# Tuning a nanobody against the chaperone NapD

The target is the chaperone NapD from Alphaproteobacteria: MARELHISSLVVHARPEAADAIRPAMARLPGIEIHGEANGKFVLTLETESEQTIVDHLNTISLLDGVLAATLVFHHVEELTEAE

The starting binder is a nanobody of 125 residues: DVQLVESGGGLVQAGGSLRLSCAASGFTVSDYWMYWGRQAPGKGREWVSGILAGGLSIAYASSVKGRFTISRDNAKNTLYLQMNNLKPEDTALYYCAKPRSRSSTNFLDPGNFYWGQGTQVTVSS

A model of the two together, with the target as the first chain:
Amino acid sequence: MARELHISSLVVHARPEAADAIRPAMARLPGIEIHGEANGKFVLTLETESEQTIVDHLNTISLLDGVLAATLVFHHVEELTEAE
Amino acid sequence: DVQLVESGGGLVQAGGSLRLSCAASGFTVSDYWMYWGRQAPGKGREWVSGILAGGLSIAYASSVKGRFTISRDNAKNTLYLQMNNLKPEDTALYYCAKPRSRSSTNFLDPGNFYWGQGTQVTVSS
């Protein structure tokens, strides 16, 4: 039985004054890592087990106060073959 | 052979509507994340909207939110973009796009996609 691992990169554009509130809110989402930040722009990676979780996280981030846009810039999917 | 054929563009007055179609062949459209992009004269390509294999849409460009809707018809293997309340700044060549690989896609590299030839949308003021 095959499982999938999705590795995605996101760019988040936010108002600079909202960055201190947005940063921890994003960091606590499962599978999120913040790799860079400047002037309200964030570069994130996201590891998930499904396409649906990618959408759920994008929606959550997009609804954070001060977030102007969350954009998918890279997507990779791996099939994880269970050892038998 | 992968082919993407866009149609439905044209000249329309501001406030009008158009429905773009992307007829796909050589693959099953519902197996891939599919996208619409556009390119205005003198500007780079802009992603407009995407639709996942499961039918969920991905973010729209902020200038088209609430006005454009991506959809697909799996029986016809065709992707659609419904464009309402069109504005002169929507004037562009519109493309549908299919990732070349199921496994890896760099959305910043146009070479990661099959592109159609595009359909021109011109919105007069």

The site on NapD has two parts. A helical patch offers the acidic Glu51 alongside Gln52, Ile54, Val55 and Leu58. Next to it runs a strand from Thr71 to Val77, with Glu4 and His6 adding further strand surface. The nanobody's CDR2 loop rests on the helix, its CDR3 loop pairs backbone to backbone with the strand, and its Trp33, in CDR1, bridges the two.

Residues are numbered sequentially along each chain, without an antibody numbering scheme. Each mutant is made from the best design so far, the incumbent, and compared with it. Every structure and effect described here comes from a computational prediction, and none has been measured.

## 1. S103F

Against NapD, the S103F form is predicted to perform worse than the incumbent. In CDR3, Ser103 uses its backbone to hydrogen bond with the target's His76 and Val77. With phenylalanine there, the nanobody cannot be placed reliably. Backbone bonds may seem indifferent to the side chain, but a bulky ring could keep the loop from settling where they form.

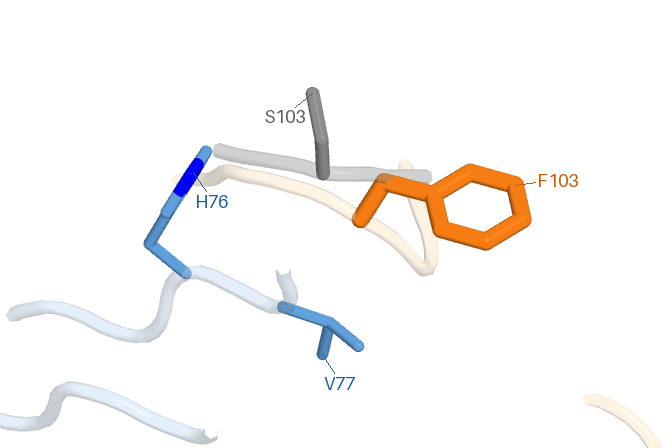
S103F beside NapD's His76 and Val77, with the old side chain in gray, the new one in orange and target residues in blue. Each close-up shows one of several predicted models, with close polar atoms joined by dashes; only those that persist from model to model count as bonds in the text.

## 2. S104L

For binding to the target, S104L is predicted to be detrimental. Ser104, next along CDR3, hydrogen bonds to NapD's His76. Leucine has no hydroxyl to do that job, which may be the trouble, although the modelled complex is too uncertain to show its contacts.

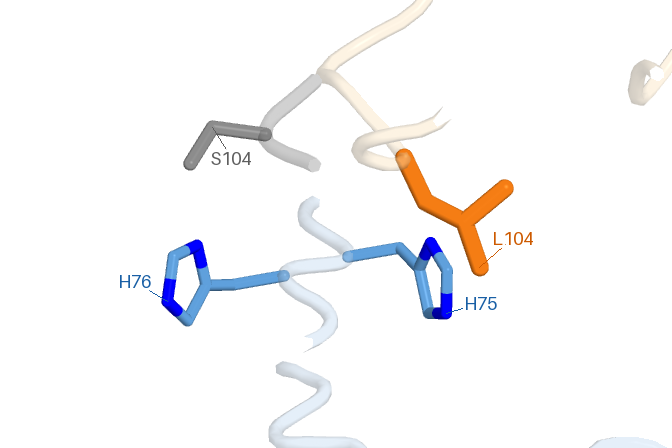
S104L laid onto the earlier design's pose, near the target's His75 and His76.

## 3. L56V and F107L

The computed verdict on L56V with F107L is an improvement, and the pair is carried forward. In CDR2, Leu56 lay against the target's Val55, and valine there touches both Val55 and Gln52. In CDR3, Phe107 covered NapD's Leu72, Val73 and Phe74. Leucine contacts just Val73, keeping the backbone hydrogen bond to it. A smaller side chain may let the loop sit more comfortably on the strand, but this mutant cannot tell us which mutation helps.

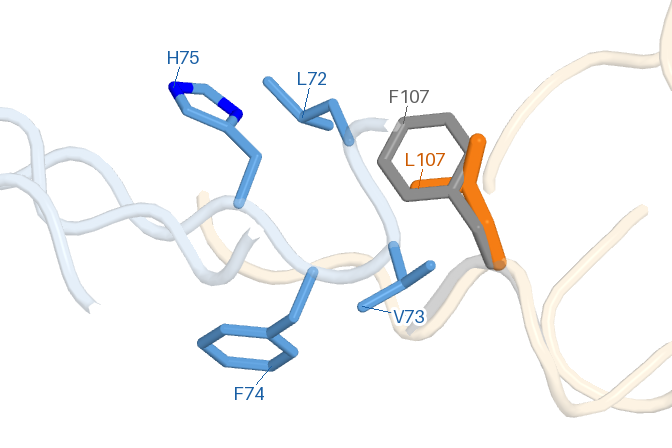
F107L beside the target's Leu72, Val73, Phe74 and His75.

## 4. N106Q and L107W

The variant carrying N106Q and L107W is modelled as a far worse binder than the incumbent. Asn106 only grazes the target's Val73 and Phe74, while Leu107 holds Val73 through both backbone and side chain. Enlarging these two CDR3 residues leaves no trustworthy binding pose. Crowding along the strand is plausible, though the effects of the two mutations cannot be separated here.

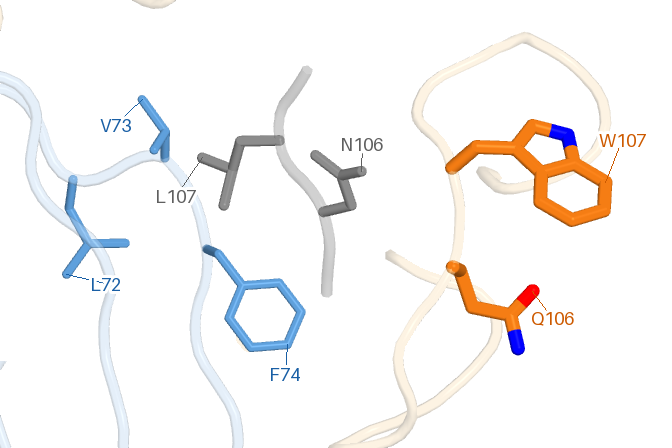
N106Q and L107W laid onto the earlier design's pose, with NapD's Leu72, Val73 and Phe74.

## 5. A53R

For the A53R variant, the predicted affinity improves. Ala53, in CDR2, offered only a backbone hydrogen bond to the target's Glu51. Arginine keeps that bond, lies against Glu51 and forms salt bridges with both Glu51 and Glu4. The binder's Leu52 also gains contact with NapD's Val55. A long, positively charged side chain seems well matched to this acidic corner, and the mutant becomes the incumbent.

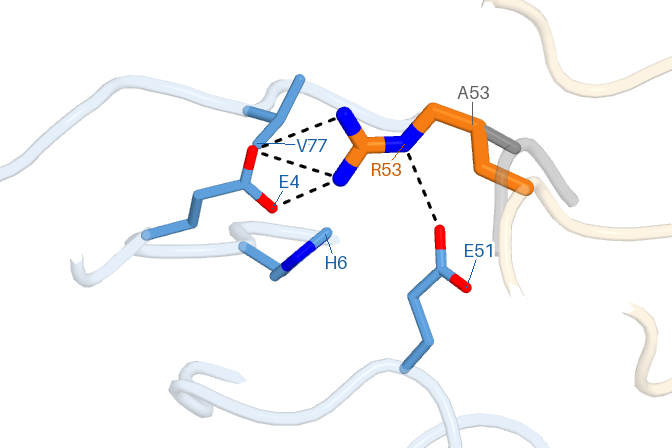
A53R among the target's Glu4, His6, Glu51 and Val77.

## 6. R53G

The R53G form is expected to perform worse against NapD than the incumbent. Glycine preserves the backbone bond to the target's Glu51 but gives up both salt bridges, and a new contact between the binder's Trp33 and Glu51 does not make up the difference. This supports the idea that the arginine side chain is what counts, and Arg53 stays.

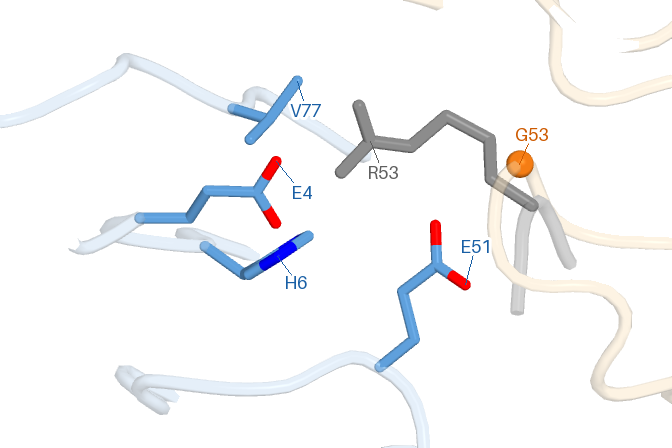
R53G with NapD's Glu4, His6, Glu51 and Val77.

## 7. S104K

For predicted binding, S104K is severely detrimental. Lysine replaces the serine that bonds to the target's His76, and no convincing arrangement of the complex emerges. Lysine can donate hydrogen bonds too, but its charged tip probably reaches too far to stand in for a short hydroxyl group.

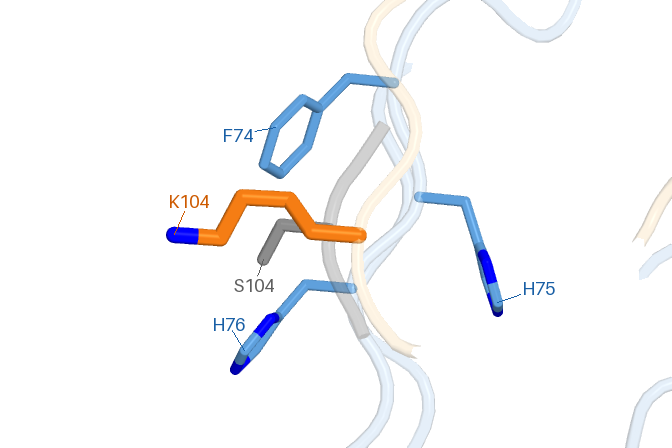
S104K near the target's Phe74, His75 and His76.

## 8. I58L

In the prediction, I58L amounts to a neutral change. The binder's Ile58, in CDR2, touches NapD's Leu58, whereas leucine meets the target's Val55 and Leu72 instead. Elsewhere, binder Val56 picks up target Gln52 and binder Leu107 picks up target Phe74, while binder Leu52 loses target Val55. It looks like an even trade in packing, and the incumbent keeps Ile58.

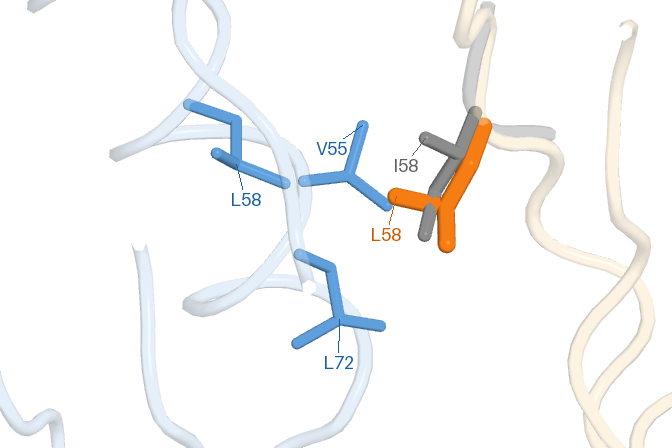
The binder's I58L mutation beside the target's Val55, Leu58 and Leu72.

## 9. W33H and V56T

With W33H and V56T together, the nanobody is predicted to be a far worse binder than the incumbent. Trp33 hydrogen bonds to NapD's Glu51 and rests against Ile54, Leu72 and His75, while the binder's Val56 covers the target's Val55. The mutant has no dependable pose. Both mutations put a more polar side chain against largely hydrophobic surface, so either or both could be responsible.

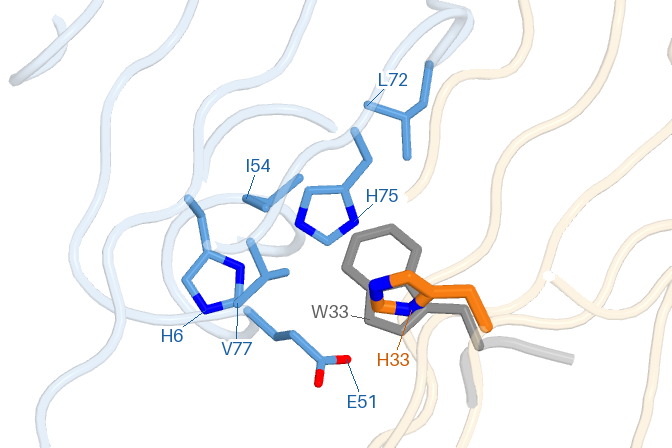
W33H with the target's His6, Glu51, Ile54, Leu72, His75 and Val77.

## 10. L107W

Against the target, the L107W form is computed to do worse than the incumbent. Tryptophan keeps the backbone bond to NapD's Val73 and extends the side chain contact from Val73 to Leu72, Phe74 and His75 as well. The binder's Trp33 also gains packing against the target's Glu51. The contacts alone do not explain the decline. Perhaps fitting such a large ring strains the loop.

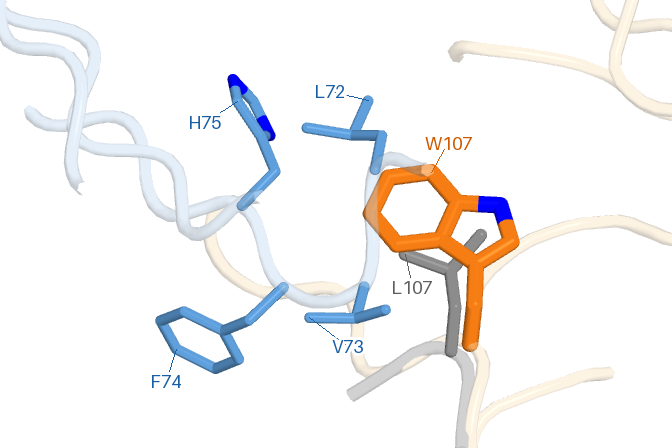
L107W along NapD's Leu72, Val73, Phe74 and His75.

## 11. V56L

With V56L, the modelled affinity rises, and the mutant takes over as incumbent. Valine at this point touches only the target's Val55. The restored leucine reaches Gln52 too, although the binder's Leu52 loses its contact with Val55. The longer side chain may cover the helix better. The result also suggests that F107L drove the gain in mutant 3, though Arg53 has since changed the background.

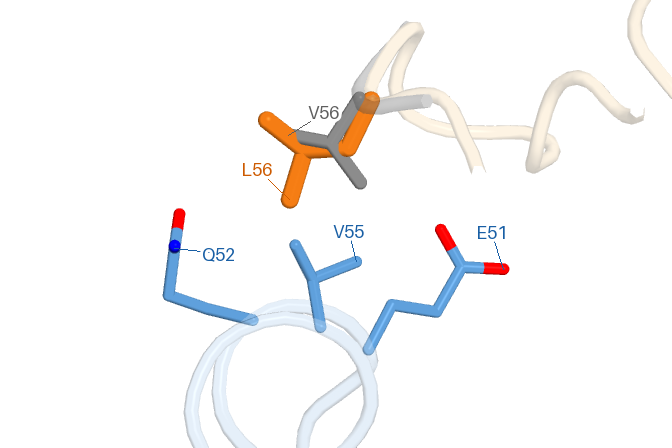
V56L beside the target's Glu51, Gln52 and Val55.

## 12. G54S

For binding to NapD, G54S is predicted to be beneficial. Gly54, in CDR2, already makes a backbone hydrogen bond to the target's Glu51. Serine retains it and adds a bond from its hydroxyl, a natural partner for a carboxylate. That is the likely source of the gain, and Ser54 is carried forward.

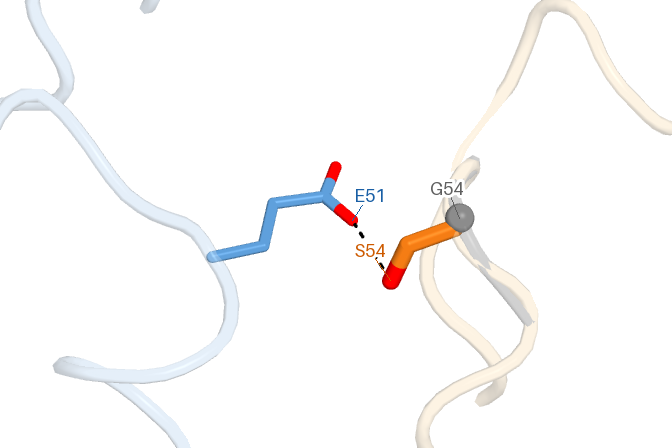
G54S next to NapD's Glu51.

## 13. T105I

T105I comes out as a predicted setback. Threonine and isoleucine make the same backbone pairing from CDR3 to the target's His75, so the local contacts offer no explanation. The losses appear elsewhere: framework residue Tyr60 of the binder drops its hydrogen bond to the backbone of NapD's Leu72, and binder Leu107 loses touch with target Phe74. The mutation may subtly shift how the nanobody sits.

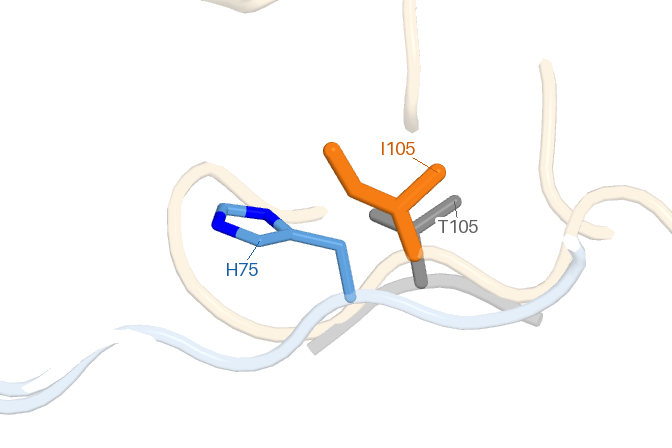
T105I beside the target's His75.

## 14. W33T

The W33T variant is expected to be a worse binder than the incumbent. Threonine only brushes NapD's His75, giving up tryptophan's hydrogen bond to Glu51 and its contacts with Ile54 and Leu72. The bond from the binder's Tyr60 to the target's Leu72 goes too. Threonine appears too short to bridge helix and strand.

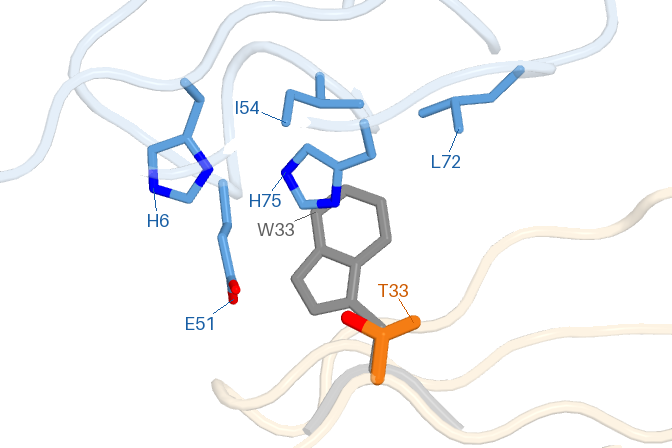
W33T with NapD's His6, Glu51, Ile54, Leu72 and His75.

## 15. S57L

For the S57L variant, the computed affinity holds steady. Whether serine or leucine, this CDR2 residue makes only glancing contact with the target's Val55, so the added hydrophobic surface probably finds little to bury. Binder Trp33 gains packing against target Glu51, while binder Leu107 loses target Phe74. The incumbent is unchanged.

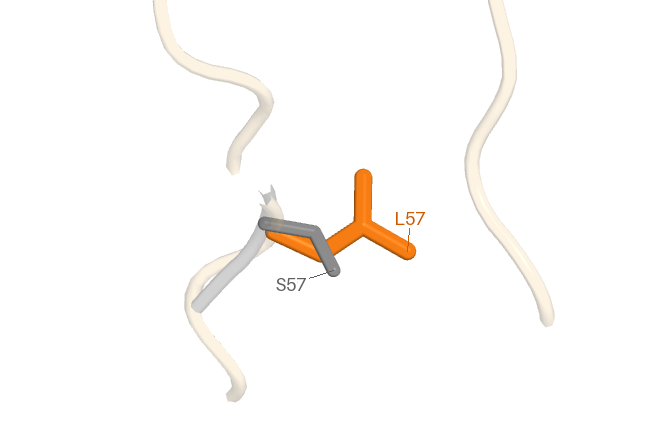
S57L, with no target residue close enough to be drawn.

## 16. S104G

Against NapD, the S104G form is predicted to perform far worse than the incumbent. Ser104 here lies against the target's Phe74 as well as bonding to His76. Glycine merely skims His75 and His76, and the binder's Leu107 also loses Phe74. Since a smaller residue suffers as the larger ones do, bulk cannot be the whole story. The shared loss seems to be serine's well-placed hydroxyl.

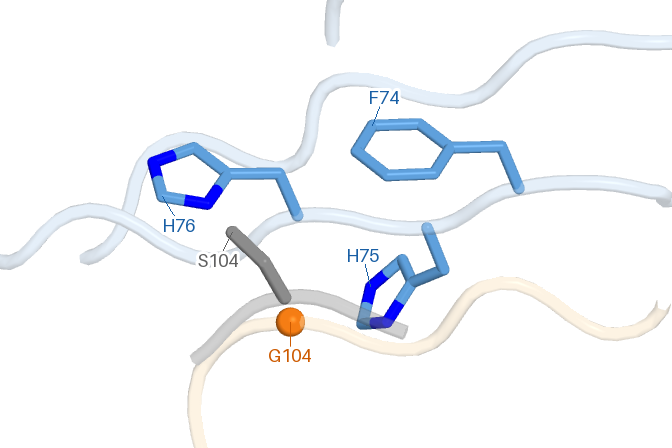
S104G near the target's Phe74, His75 and His76.

## 17. W33L

For modelled binding, W33L is detrimental. Leucine keeps contact with NapD's His75 but loses Ile54, Leu72 and the hydrogen bond to Glu51. The binder's Tyr60 now leans on the target's Leu72 instead of bonding to its backbone. Hydrophobicity alone apparently cannot replace tryptophan's broad ring and its NH group, so Trp33 stays.

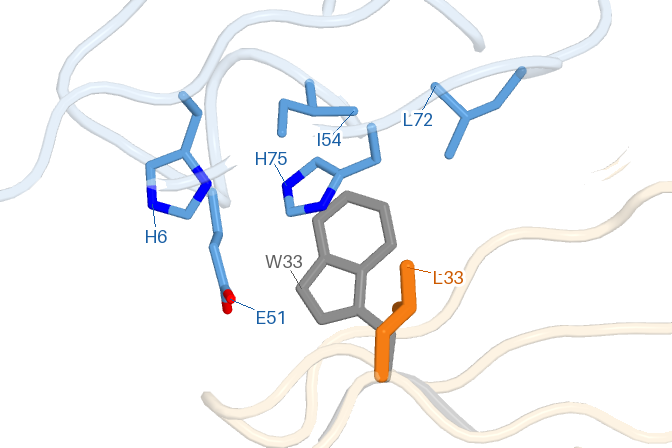
W33L among the target's His6, Glu51, Ile54, Leu72 and His75.

## The best design

Mutant 12 is the best of the series. It differs from the start by A53R, G54S and F107L, and it is predicted to bind far better, with a confidently modelled interface.

Its sequence is: DVQLVESGGGLVQAGGSLRLSCAASGFTVSDYWMYWGRQAPGKGREWVSGILRSGLSIAYASSVKGRFTISRDNAKNTLYLQMNNLKPEDTALYYCAKPRSRSSTNLLDPGNFYWGQGTQVTVSS

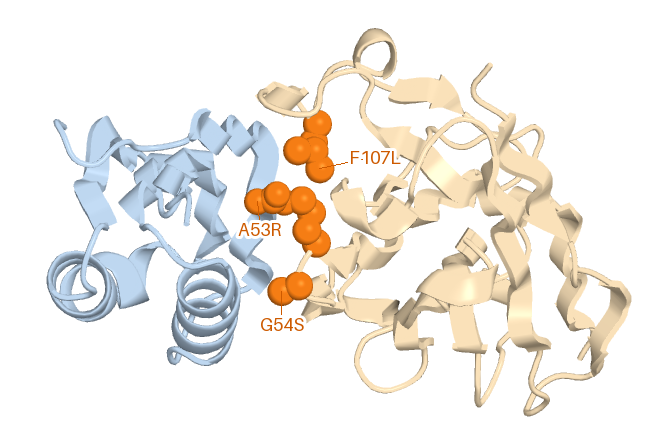
The whole final complex, with NapD in pale blue, the nanobody in pale orange and the side chains that differ from the start as orange spheres.

## What NapD wants from a binder

At the helix, the predictions favor surrounding the target's Glu51 with complementary partners. Arginine at binder position 53 forms salt bridges to it and to Glu4, while serine at 54 and tryptophan at 33 supply hydrogen bonds. That tryptophan also spans NapD's Ile54, Leu72 and His75. Leucine is preferred to valine at binder position 56, over the target's Gln52 and Val55. Binder position 58 accepts isoleucine or leucine, and 57 accepts serine or leucine.

Along the strand, the predictions favor modest side chains on a CDR3 that pairs through its backbone: Ser103, Thr105 and Leu107 with the target's Val77, His75 and Val73, respectively. Position 104 does best as serine, bonded to NapD's His76. The binder's Tyr60 adds support at the target's Thr71 and Leu72, and its Leu108 at Val73.

The changes they disfavor are shrinking Trp33, stripping the side chain from Arg53, replacing Ser104, swapping Thr105 for isoleucine, and placing large aromatic rings at 103 or 107, even when the bigger residue touches more of the target.